The target was a general stress protein from Bacillus.

Target sequence: MNRAESIKIGEKSMTLKNLIELYRLCRSAQHQLYICTKKTMCKIKDLLELEMFRMSNREKECLIVIEGKEAETLIRKAKSIVYQTNVQ

Starting nanobody, numbered sequentially along the chain: QVQLQESGGGLVQAGGSLRLSCAASGRTSDDYSMGWFRQAPGKEREFVTAINLSDGSTNYADSVKGRFTISRDNAKNTAYLQMNSLKPEDTAVYYCAGWVFAGGLGSRPGFYWGQGTQVTVSS

A model of the two together, with the target as the first chain:
């Protein structure tokens, strides 16, 4: 069983740019991306699934889940993408 | 940390019924959700249904609406999936999942898979 790591993100971080970068991060590393709301979990297989989630989502928060062998490393990179953290 | 234990799978005739259960153990938060996914041989895992344990709200995939019902027993931290009018197309490994929206208020967000239980529907 591969490891799963997650972060919660808010509506302002659920931009199309951020979601595409998250998808590409996971795809290039052969990891699976899921986006969870209170009532559902979407397996993001391609950009069409990502856009369908974005268009239908009414939640102000969701959980980003990355599943794979390097999930812990990738979730840290995902945090940098969605929060634009400045390391000073 | 949450662990999920599934039960209730098996072999059933088309038109029949099965009830799956998924019990969450360990620490749970007020805003915990549970659901099922399924994976048929050679296919990707797909969403079936989910319930939020705090408010009882539910969601169903179109392919199971009217035939499957998800419910909860909060005293046991358990979700149940009643599967009626089963079809051979429902044959799959059914995976329980649990997840928690705990960020920002001190709790860790998390997502957990169960081990999977086989459901086989024969003609």
């Amino acid at each position: 069983m591969n490891r799963a790591e997650s972060i919660k993100i808010g509506e302002k971080s659920m931009t199309l740019k951020n979601l595409i970068e998250l998808y590409r991060l996971c795809r290039s590393a052969q990891h699976q991306l899921y986006i969870c709301t209170k009532k559902t979990m979407c397996k993001i297989k391609d950009l069409l699934e990502l856009e369908m989630f974005r268009m239908s989502n009414r939640e102000k928060e969701c959980l980003i889940v990355i599943e794979g062998k390097e999930a812990e490393t990738l979730i840290r990179k995902a945090k940098s993408i969605v929060y634009q953290t400045n390391v000073q | 940390q949450v662990q999920l234990q599934e039960s209730g799978g098996g072999l059933v005739q088309a038109g029949g019924s099965l009830r799956l259960s998924c019990a969450a153990s360990g620490r749970t938060s007020d805003d915990y959700s549970m659901g099922w996914f399924r994976q048929a041989p050679g296919k990707e895992r797909e969403f079936v249904t989910a319930i939020n344990l705090s408010d009882g709200s539910t969601n169903y995939a179109d392919s199971v609406k009217g035939r499957f019902t998800i419910s909860r027993d909060n005293a046991k931290n358990t979700a149940y999936l009643q599967m009626n009018s089963l079809k051979p197309e429902d044959t799959a490994v059914y995976y329980c999942a649990g997840w928690v929206f705990a960020g920002g208020l001190g709790s860790r967000p998390g997502f957990y898979w169960g081990q999977g239980t086989q459901v086989t529907v024969s003609s």

All structures and binding outcomes described here were predicted by computer rather than measured.

## Step 1: W99T

Carrying W99T in CDR3, the binder was predicted to attach far more firmly. The starting design could not be placed reliably on the target, whereas the variant settled with Thr99 against the target's strand residues Cys36 and Leu63. This suggested that the site had room for a compact side chain but accommodated an indole poorly. The variant became the parent.

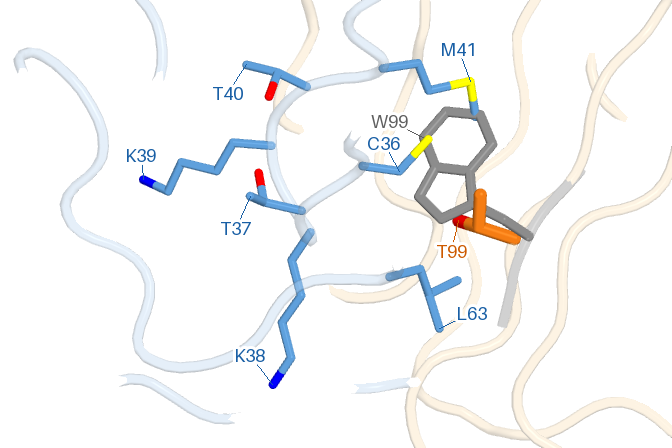
W99T beside target Cys36, Leu63 and Thr37 to Met41, with the old side chain gray, the new one orange and the target's residues blue. Here and below, any dashes link polar atoms that lie close in one sampled model; the text follows the consensus of the predictions, so the two can differ.

## Step 2: F101W/G103L

The CDR3 pair F101W/G103L merited a look, as it improved predicted binding. Phe101 had rested against the target's Cys36, Thr37, Lys38, Cys62 and Leu63. Trp101 kept these neighbours and extended to Lys8 and Glu61, though a backbone hydrogen bond to Lys8 disappeared. Position 103 made no lasting contact before or after. The larger ring plausibly covered more surface, but the mutations were not separated, and both were retained.

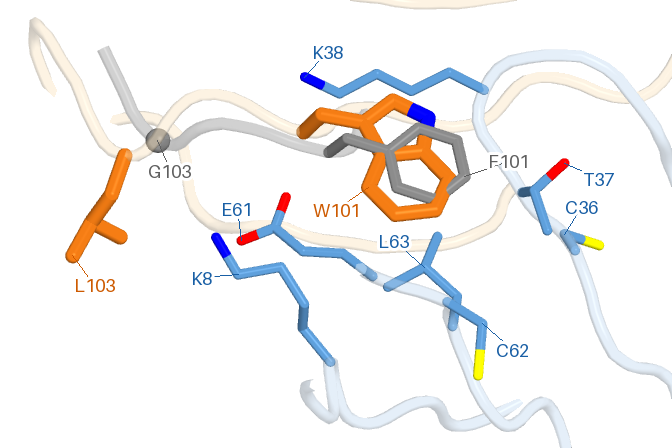
F101W/G103L with target Lys8, Cys36 to Lys38 and Glu61 to Leu63.

## Step 3: Y32F/N59Q

With Y32F/N59Q, the modelled interaction was stronger than the parent's. Position 32 in CDR1 had no persistent target contact in either form. In CDR2, Asn59 had only grazed the target's Lys39 and Thr40, while Gln59 lay against Thr40 and hydrogen-bonded to the Met41 backbone. Glutamine's extra methylene may have brought the amide within reach, although a contribution from Phe32 could not be excluded. Both were carried forward.

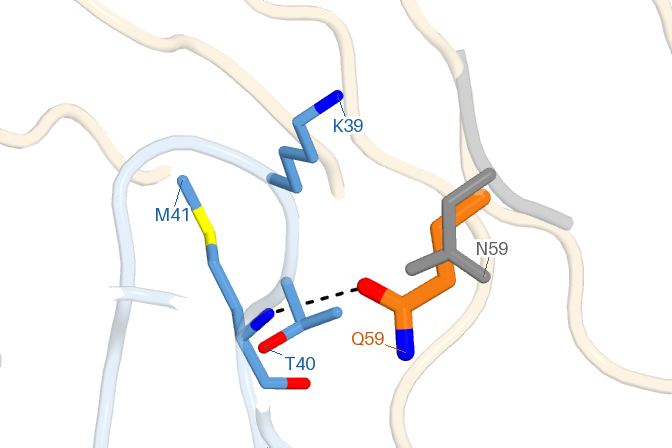
N59Q with target Lys39, Thr40 and Met41.

## Step 4: D31Y/G110Y

Bearing D31Y/G110Y, the binder was expected to hold far less firmly. Asp31 in CDR1 had formed a salt bridge with the target's Lys38, and Gly110 in CDR3 had skimmed its Ser6 and Leu63. The variant had no dependable placement. Lost charge pairing or crowding at the former glycine could have been responsible, and the parent was kept.

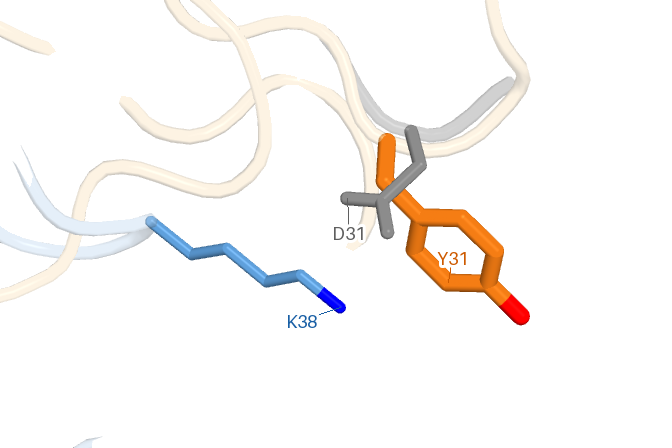
D31Y near target Lys38, with the variant laid onto the parent's pose.

## Step 5: G35Y/W101M

Examination of G35Y/W101M showed severely impaired predicted binding. Gly35 in CDR1 had lain just within reach of the target's Met41, and Trp101 had covered the patch around Cys36 and Leu63. No reliable complex emerged. The pair added bulk in one place and removed a broad ring in another, so neither could be singled out, and both were discarded.

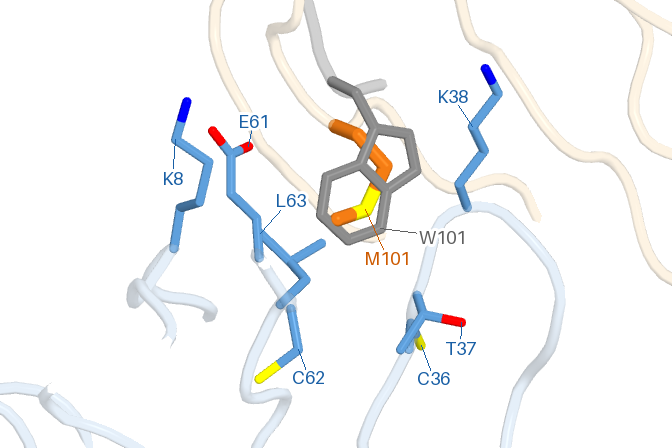
W101M with target Lys8, Cys36 to Lys38 and Glu61 to Leu63.

## Step 6: D55S/A97G

D55S/A97G gave a computed interaction far weaker than the parent's. Asp55 in CDR2 had made only marginal contact with the target's Lys39, while Ala97 in CDR3 had sat against Met41. The variant's position on the target was uncertain. Removing a charge near a lysine, or a methyl group beside methionine, might each have mattered. Neither mutation was kept.

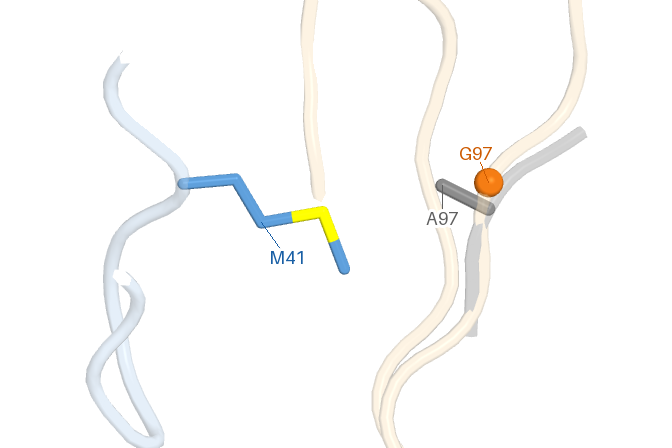
A97G with target Met41.

## Step 7: F111Q

With F111Q in CDR3, the binder was predicted to attach far less firmly. Phe111 had nestled against the target's Cys36 and Val65, and the glutamine variant found no well-defined pose. A flexible polar amide was probably a poor substitute for a hydrophobic ring on this nonpolar strand surface. Phe111 remained.

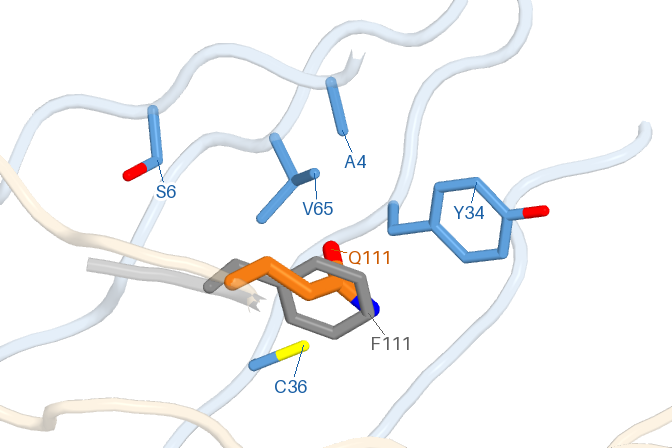
F111Q among target Ala4, Ser6, Tyr34, Cys36 and Val65, with the variant laid onto the parent's pose.

## Step 8: F111Y

F111Y was instructive because it sharply reduced predicted binding. Tyrosine preserved the ring that had met the target's Cys36 and Val65, yet the complex again could not be modelled with confidence. Aromaticity alone was evidently insufficient, and the site may have lacked either space or a hydrogen-bonding partner for the hydroxyl. The parent was unchanged.

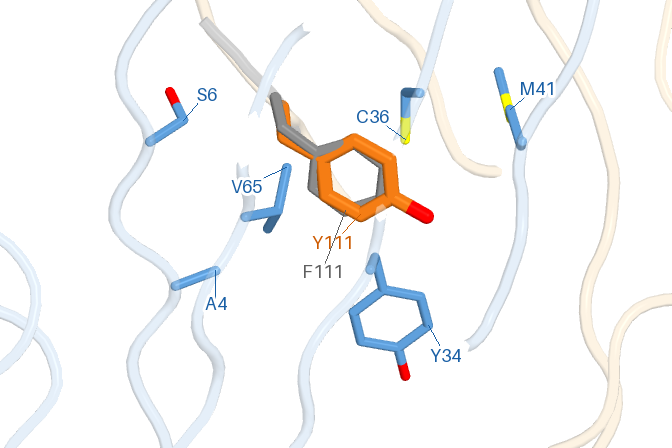
F111Y among target Ala4, Ser6, Tyr34, Cys36, Met41 and Val65.

## Step 9: D31S

Carrying D31S, the binder formed a far weaker modelled interaction than the parent. Asp31 had both leaned on the target's Lys38 and paired with its charge, whereas the neutral Ser31 only brushed it. The lost contact may have mattered in this parent, though one substitution could not establish a general need for the charge. Asp31 was retained.

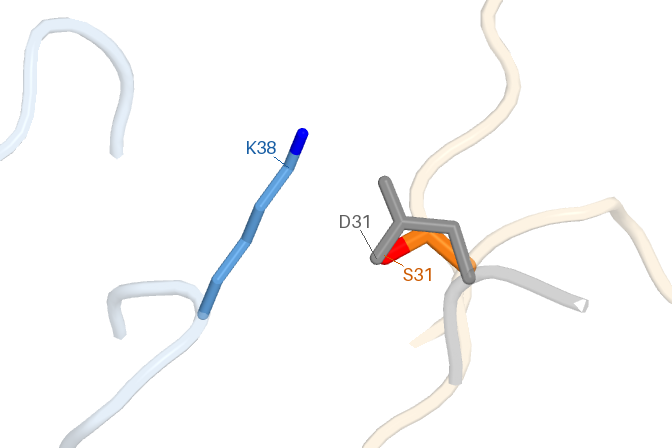
D31S with target Lys38.

## Step 10: W101P

With W101P, attachment was expected to be far less firm. Trp101 had stretched across the target's strands to Thr37 and Lys38 in the adjoining loop, and the proline variant could not be positioned reliably. Proline offers much less surface, lacks a backbone NH and restricts the chain, any of which could have unsettled CDR3. It was not adopted.

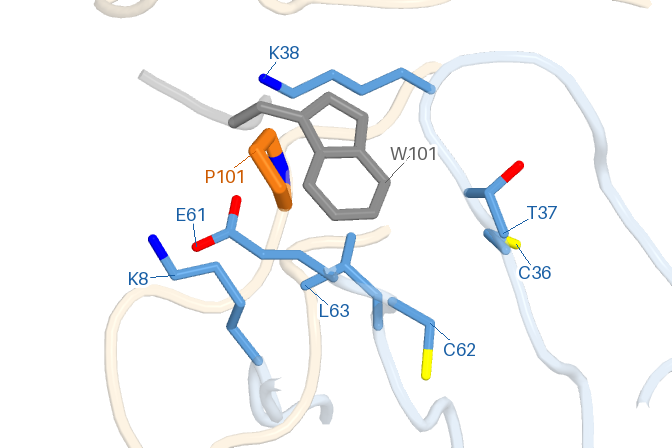
W101P with target Lys8, Cys36 to Lys38 and Glu61 to Leu63, with the variant laid onto the parent's pose.

## Step 11: V100D

V100D in CDR3 deserved attention, since it improved computed binding. Both valine and aspartate lay at the fringe of the target's Leu63, so the differences arose elsewhere. The binder's Leu103 and Gly110 gained backbone hydrogen bonds to target Lys8 and Ser6, respectively, and its Leu105 settled against Lys8. Meanwhile, Pro109 left Lys8 and Asp31 lost its packing with Lys38. Aspartate seemed to act indirectly, favouring a CDR3 conformation better matched to the target's strand. This variant became the parent.

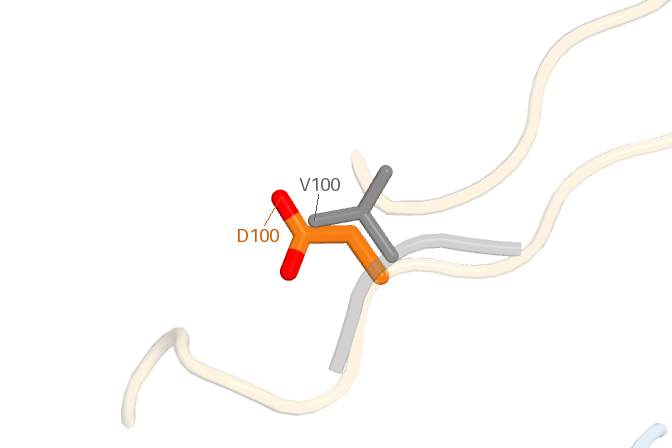
V100D, with no target residue close enough to be drawn.

## Step 12: N52F

The interaction predicted for N52F in CDR2 was weaker than the parent's. Asn52 had hydrogen-bonded to the backbone of the target's Lys38, while Phe52 instead spread along Lys38 to Met41. The binder's Ser33 and Leu103 also lost hydrogen bonds, although its Gln59 and Ala102 gained others. Broader contact apparently did not compensate for lost polar pairing with the loop backbone, and Asn52 stayed.

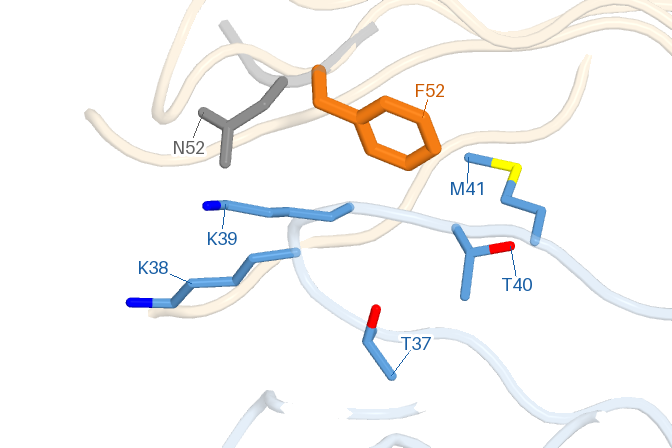
N52F beside target Thr37 to Met41.

## Step 13: D100M

Carrying D100M, the binder was predicted to attach less firmly. Met100, like aspartate, scarcely reached the target's Leu63. However, Leu103, Leu105 and Gly110 lost the contacts acquired in step 11, and the earlier packing of Asp31 and Pro109 returned. Because methionine and valine gave the same pattern, the reversal supported a role for Asp100 in shaping CDR3. Aspartate was kept.

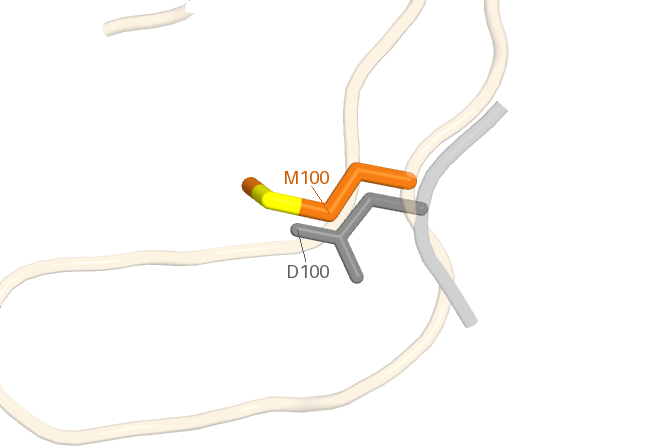
D100M, with no target residue near enough to be shown.

## Step 14: M34V/G35Y

The CDR1 pair M34V/G35Y was informative in that it greatly impaired modelled binding. Both original residues had lightly touched the target's Met41. Val34 made no stable contact, while Tyr35 pressed against Thr40 and Met41 and hydrogen-bonded to the Thr37 backbone. Despite further new contacts, the binder's Ala50 lost Met41, its Thr99 lost Cys36, and its Arg45 lost a backbone hydrogen bond to Lys43. Tyrosine may have wedged the surfaces apart, though it was never tested alone. The pair was dropped.

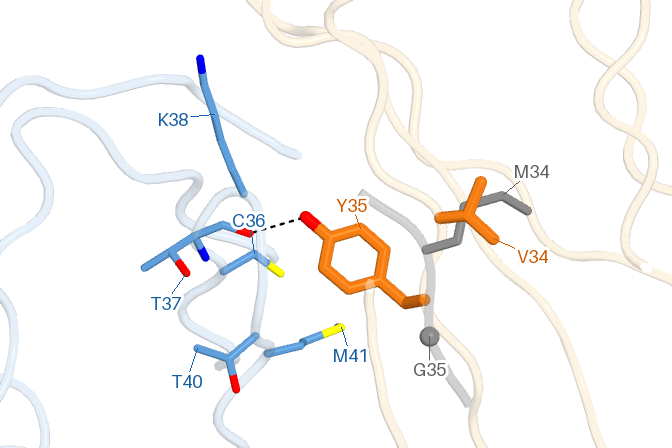
M34V/G35Y with target Cys36, Thr37, Lys38, Thr40 and Met41.

## Step 15: W101E

With W101E, the computed interaction fell far below the parent's. Trp101 had combined extensive packing with a backbone hydrogen bond to the target's Lys8, regained since step 2. The glutamate variant yielded no trustworthy pose. Despite the nearby lysines, a carboxylate was probably ill suited to lying over target Cys36 and Leu63 and beside Glu61. Trp101 was preserved.

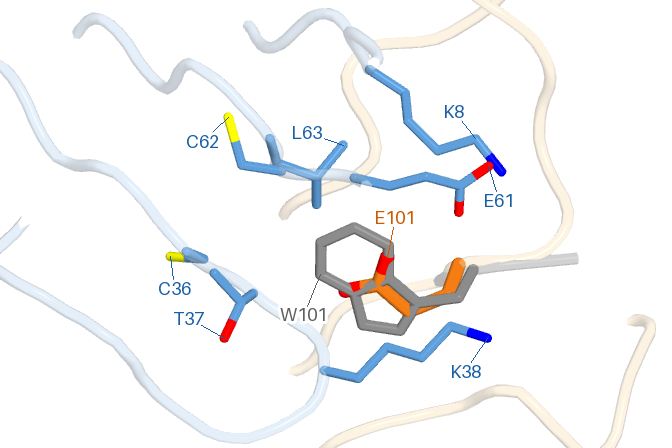
W101E with target Lys8, Cys36 to Lys38 and Glu61 to Leu63, with the variant laid onto the parent's pose.

## Step 16: T99W/G104A

Bearing T99W/G104A in CDR3, the binder was expected to attach far less firmly. Trp99 kept contact with the target's Leu63 and hydrogen-bonded to the Thr37 backbone, but gave up Cys36. Position 104 stayed at the margin of Lys8. The binder's Phe47 and Ala50 slid from Met41 to Thr40 and Lys39, respectively, and its Phe37 lost Tyr34. The shift was consistent with excess bulk at position 99, as in step 1, although Ala104 may have contributed. The parent stood.

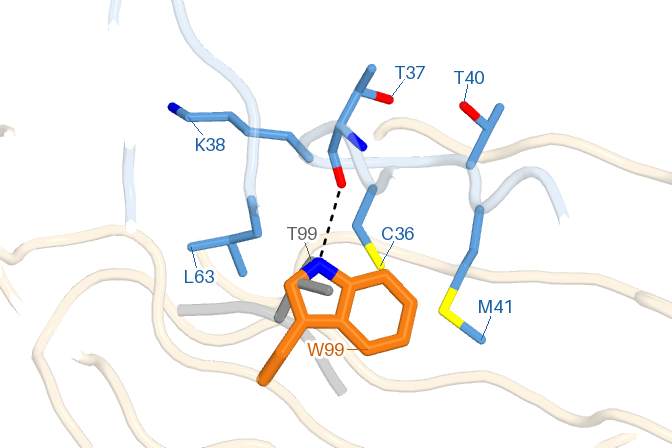
T99W with target Cys36, Thr37, Lys38, Thr40, Met41 and Leu63.

## Step 17: P109N

P109N in CDR3 repaid examination, as it improved predicted binding. Pro109 had grazed the target's Ser6, and Asn109 touched Glu5 and Ser6 only lightly. The binder's neighbouring Arg108 gained a salt bridge with Glu5, while Trp101 lost its packing against Lys8. Releasing proline's constraint may have let the arginine reach its partner. The mutation was carried forward.

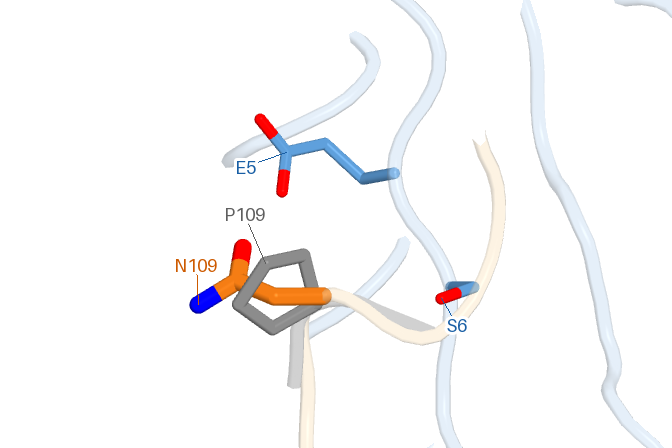
P109N with target Glu5 and Ser6.

## Step 18: D31G

Carrying D31G, the binder formed a predicted interaction that roughly matched the parent's. The salt bridge to the target's Lys38 vanished, and Gly31 made no regular contact. The bridge was thus apparently dispensable here, in contrast to the large loss with serine in step 9. The intervening CDR3 changes may have reduced reliance on this position, but the contacts did not settle the matter. Asp31 remained.

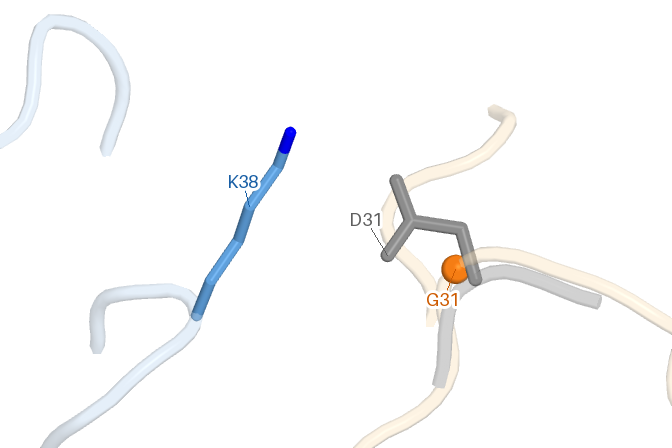
D31G with target Lys38.

## Step 19: R108Y/F111I

With R108Y/F111I in CDR3, modelled attachment was far less firm. Arg108 had formed salt bridges with the target's Glu5 and Glu72, despite lying near the like-charged Arg76. Tyr108 kept contact with Ile75 and reached Ile7 and Lys79, but could not pair charges. Ile111 only skirted Ser6 and Val65, losing Phe111's contact with Cys36 and backbone hydrogen bond to Ser6. The binder's Ser33 and Asn52 also released the Lys38 backbone. Either mutation could have caused the decline, and neither was kept.

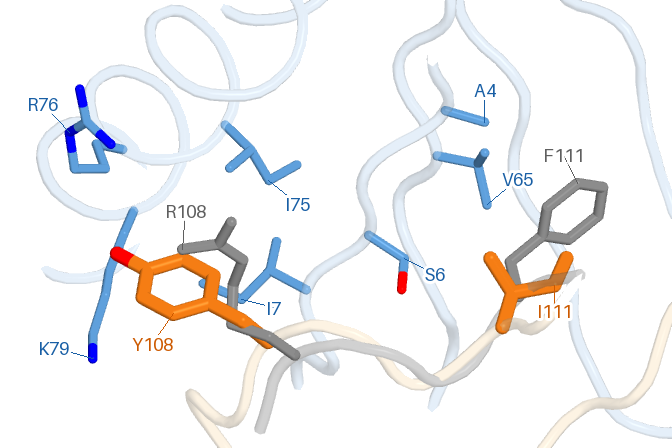
R108Y/F111I with target Ala4, Ser6, Ile7, Val65, Ile75, Arg76 and Lys79.

## The resulting design

The best design was that of step 17, carrying Y32F/N59Q/W99T/V100D/F101W/G103L/P109N. It had a confidently modelled interface and was predicted to bind far better than the starting nanobody.

Final sequence: QVQLQESGGGLVQAGGSLRLSCAASGRTSDDFSMGWFRQAPGKEREFVTAINLSDGSTQYADSVKGRFTISRDNAKNTAYLQMNSLKPEDTAVYYCAGTDWALGLGSRNGFYWGQGTQVTVSS

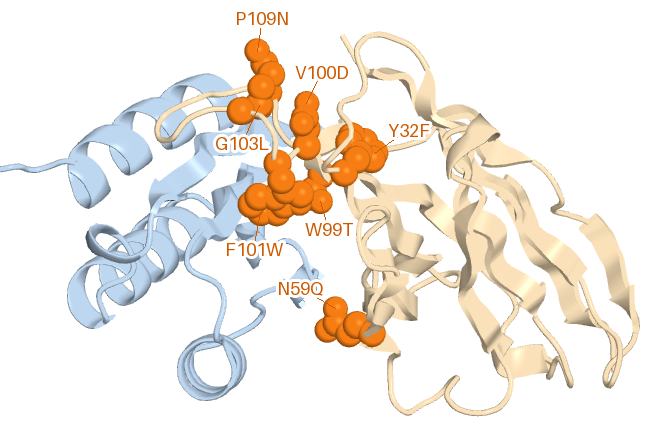
The whole final complex, with the target pale blue, the binder pale orange and side chains that differ from the start shown as orange spheres.

The predictions favoured a CDR3 fitted closely to the target's Cys36, Leu63 and Val65, with compact threonine at binder position 99, a broad aromatic ring at 101 and phenylalanine at 111. They also favoured aspartate at 100 and asparagine over proline at 109, apparently for loop shape. In that shape, the CDR3 backbone hydrogen-bonded to target Ser6 and Lys8, and Arg108 paired with Glu5 and Glu72.

Along the target's loop from Thr37 to Thr40 and the adjoining Met41, the preferred design used the binder's polar Ser33, Asn52 and Gln59 to bond to the backbone. Its small Ala50 and Ala97 and aromatic Phe37 and Phe47 enclosed Met41. Framework Glu44 and Arg45 added salt bridges to target Lys43 and Glu67, though these positions were never varied.

The predictions argued against tryptophan at binder position 99, proline or glutamate at 101, glutamine or tyrosine at 111, phenylalanine at 52 and valine or methionine at 100. Tyrosine at 35 was also suspect, though it appeared only in pairs. Overall, they favoured side chains that left the hydrophobic fit and backbone hydrogen bonds intact over bulkier ones that added contacts at their expense.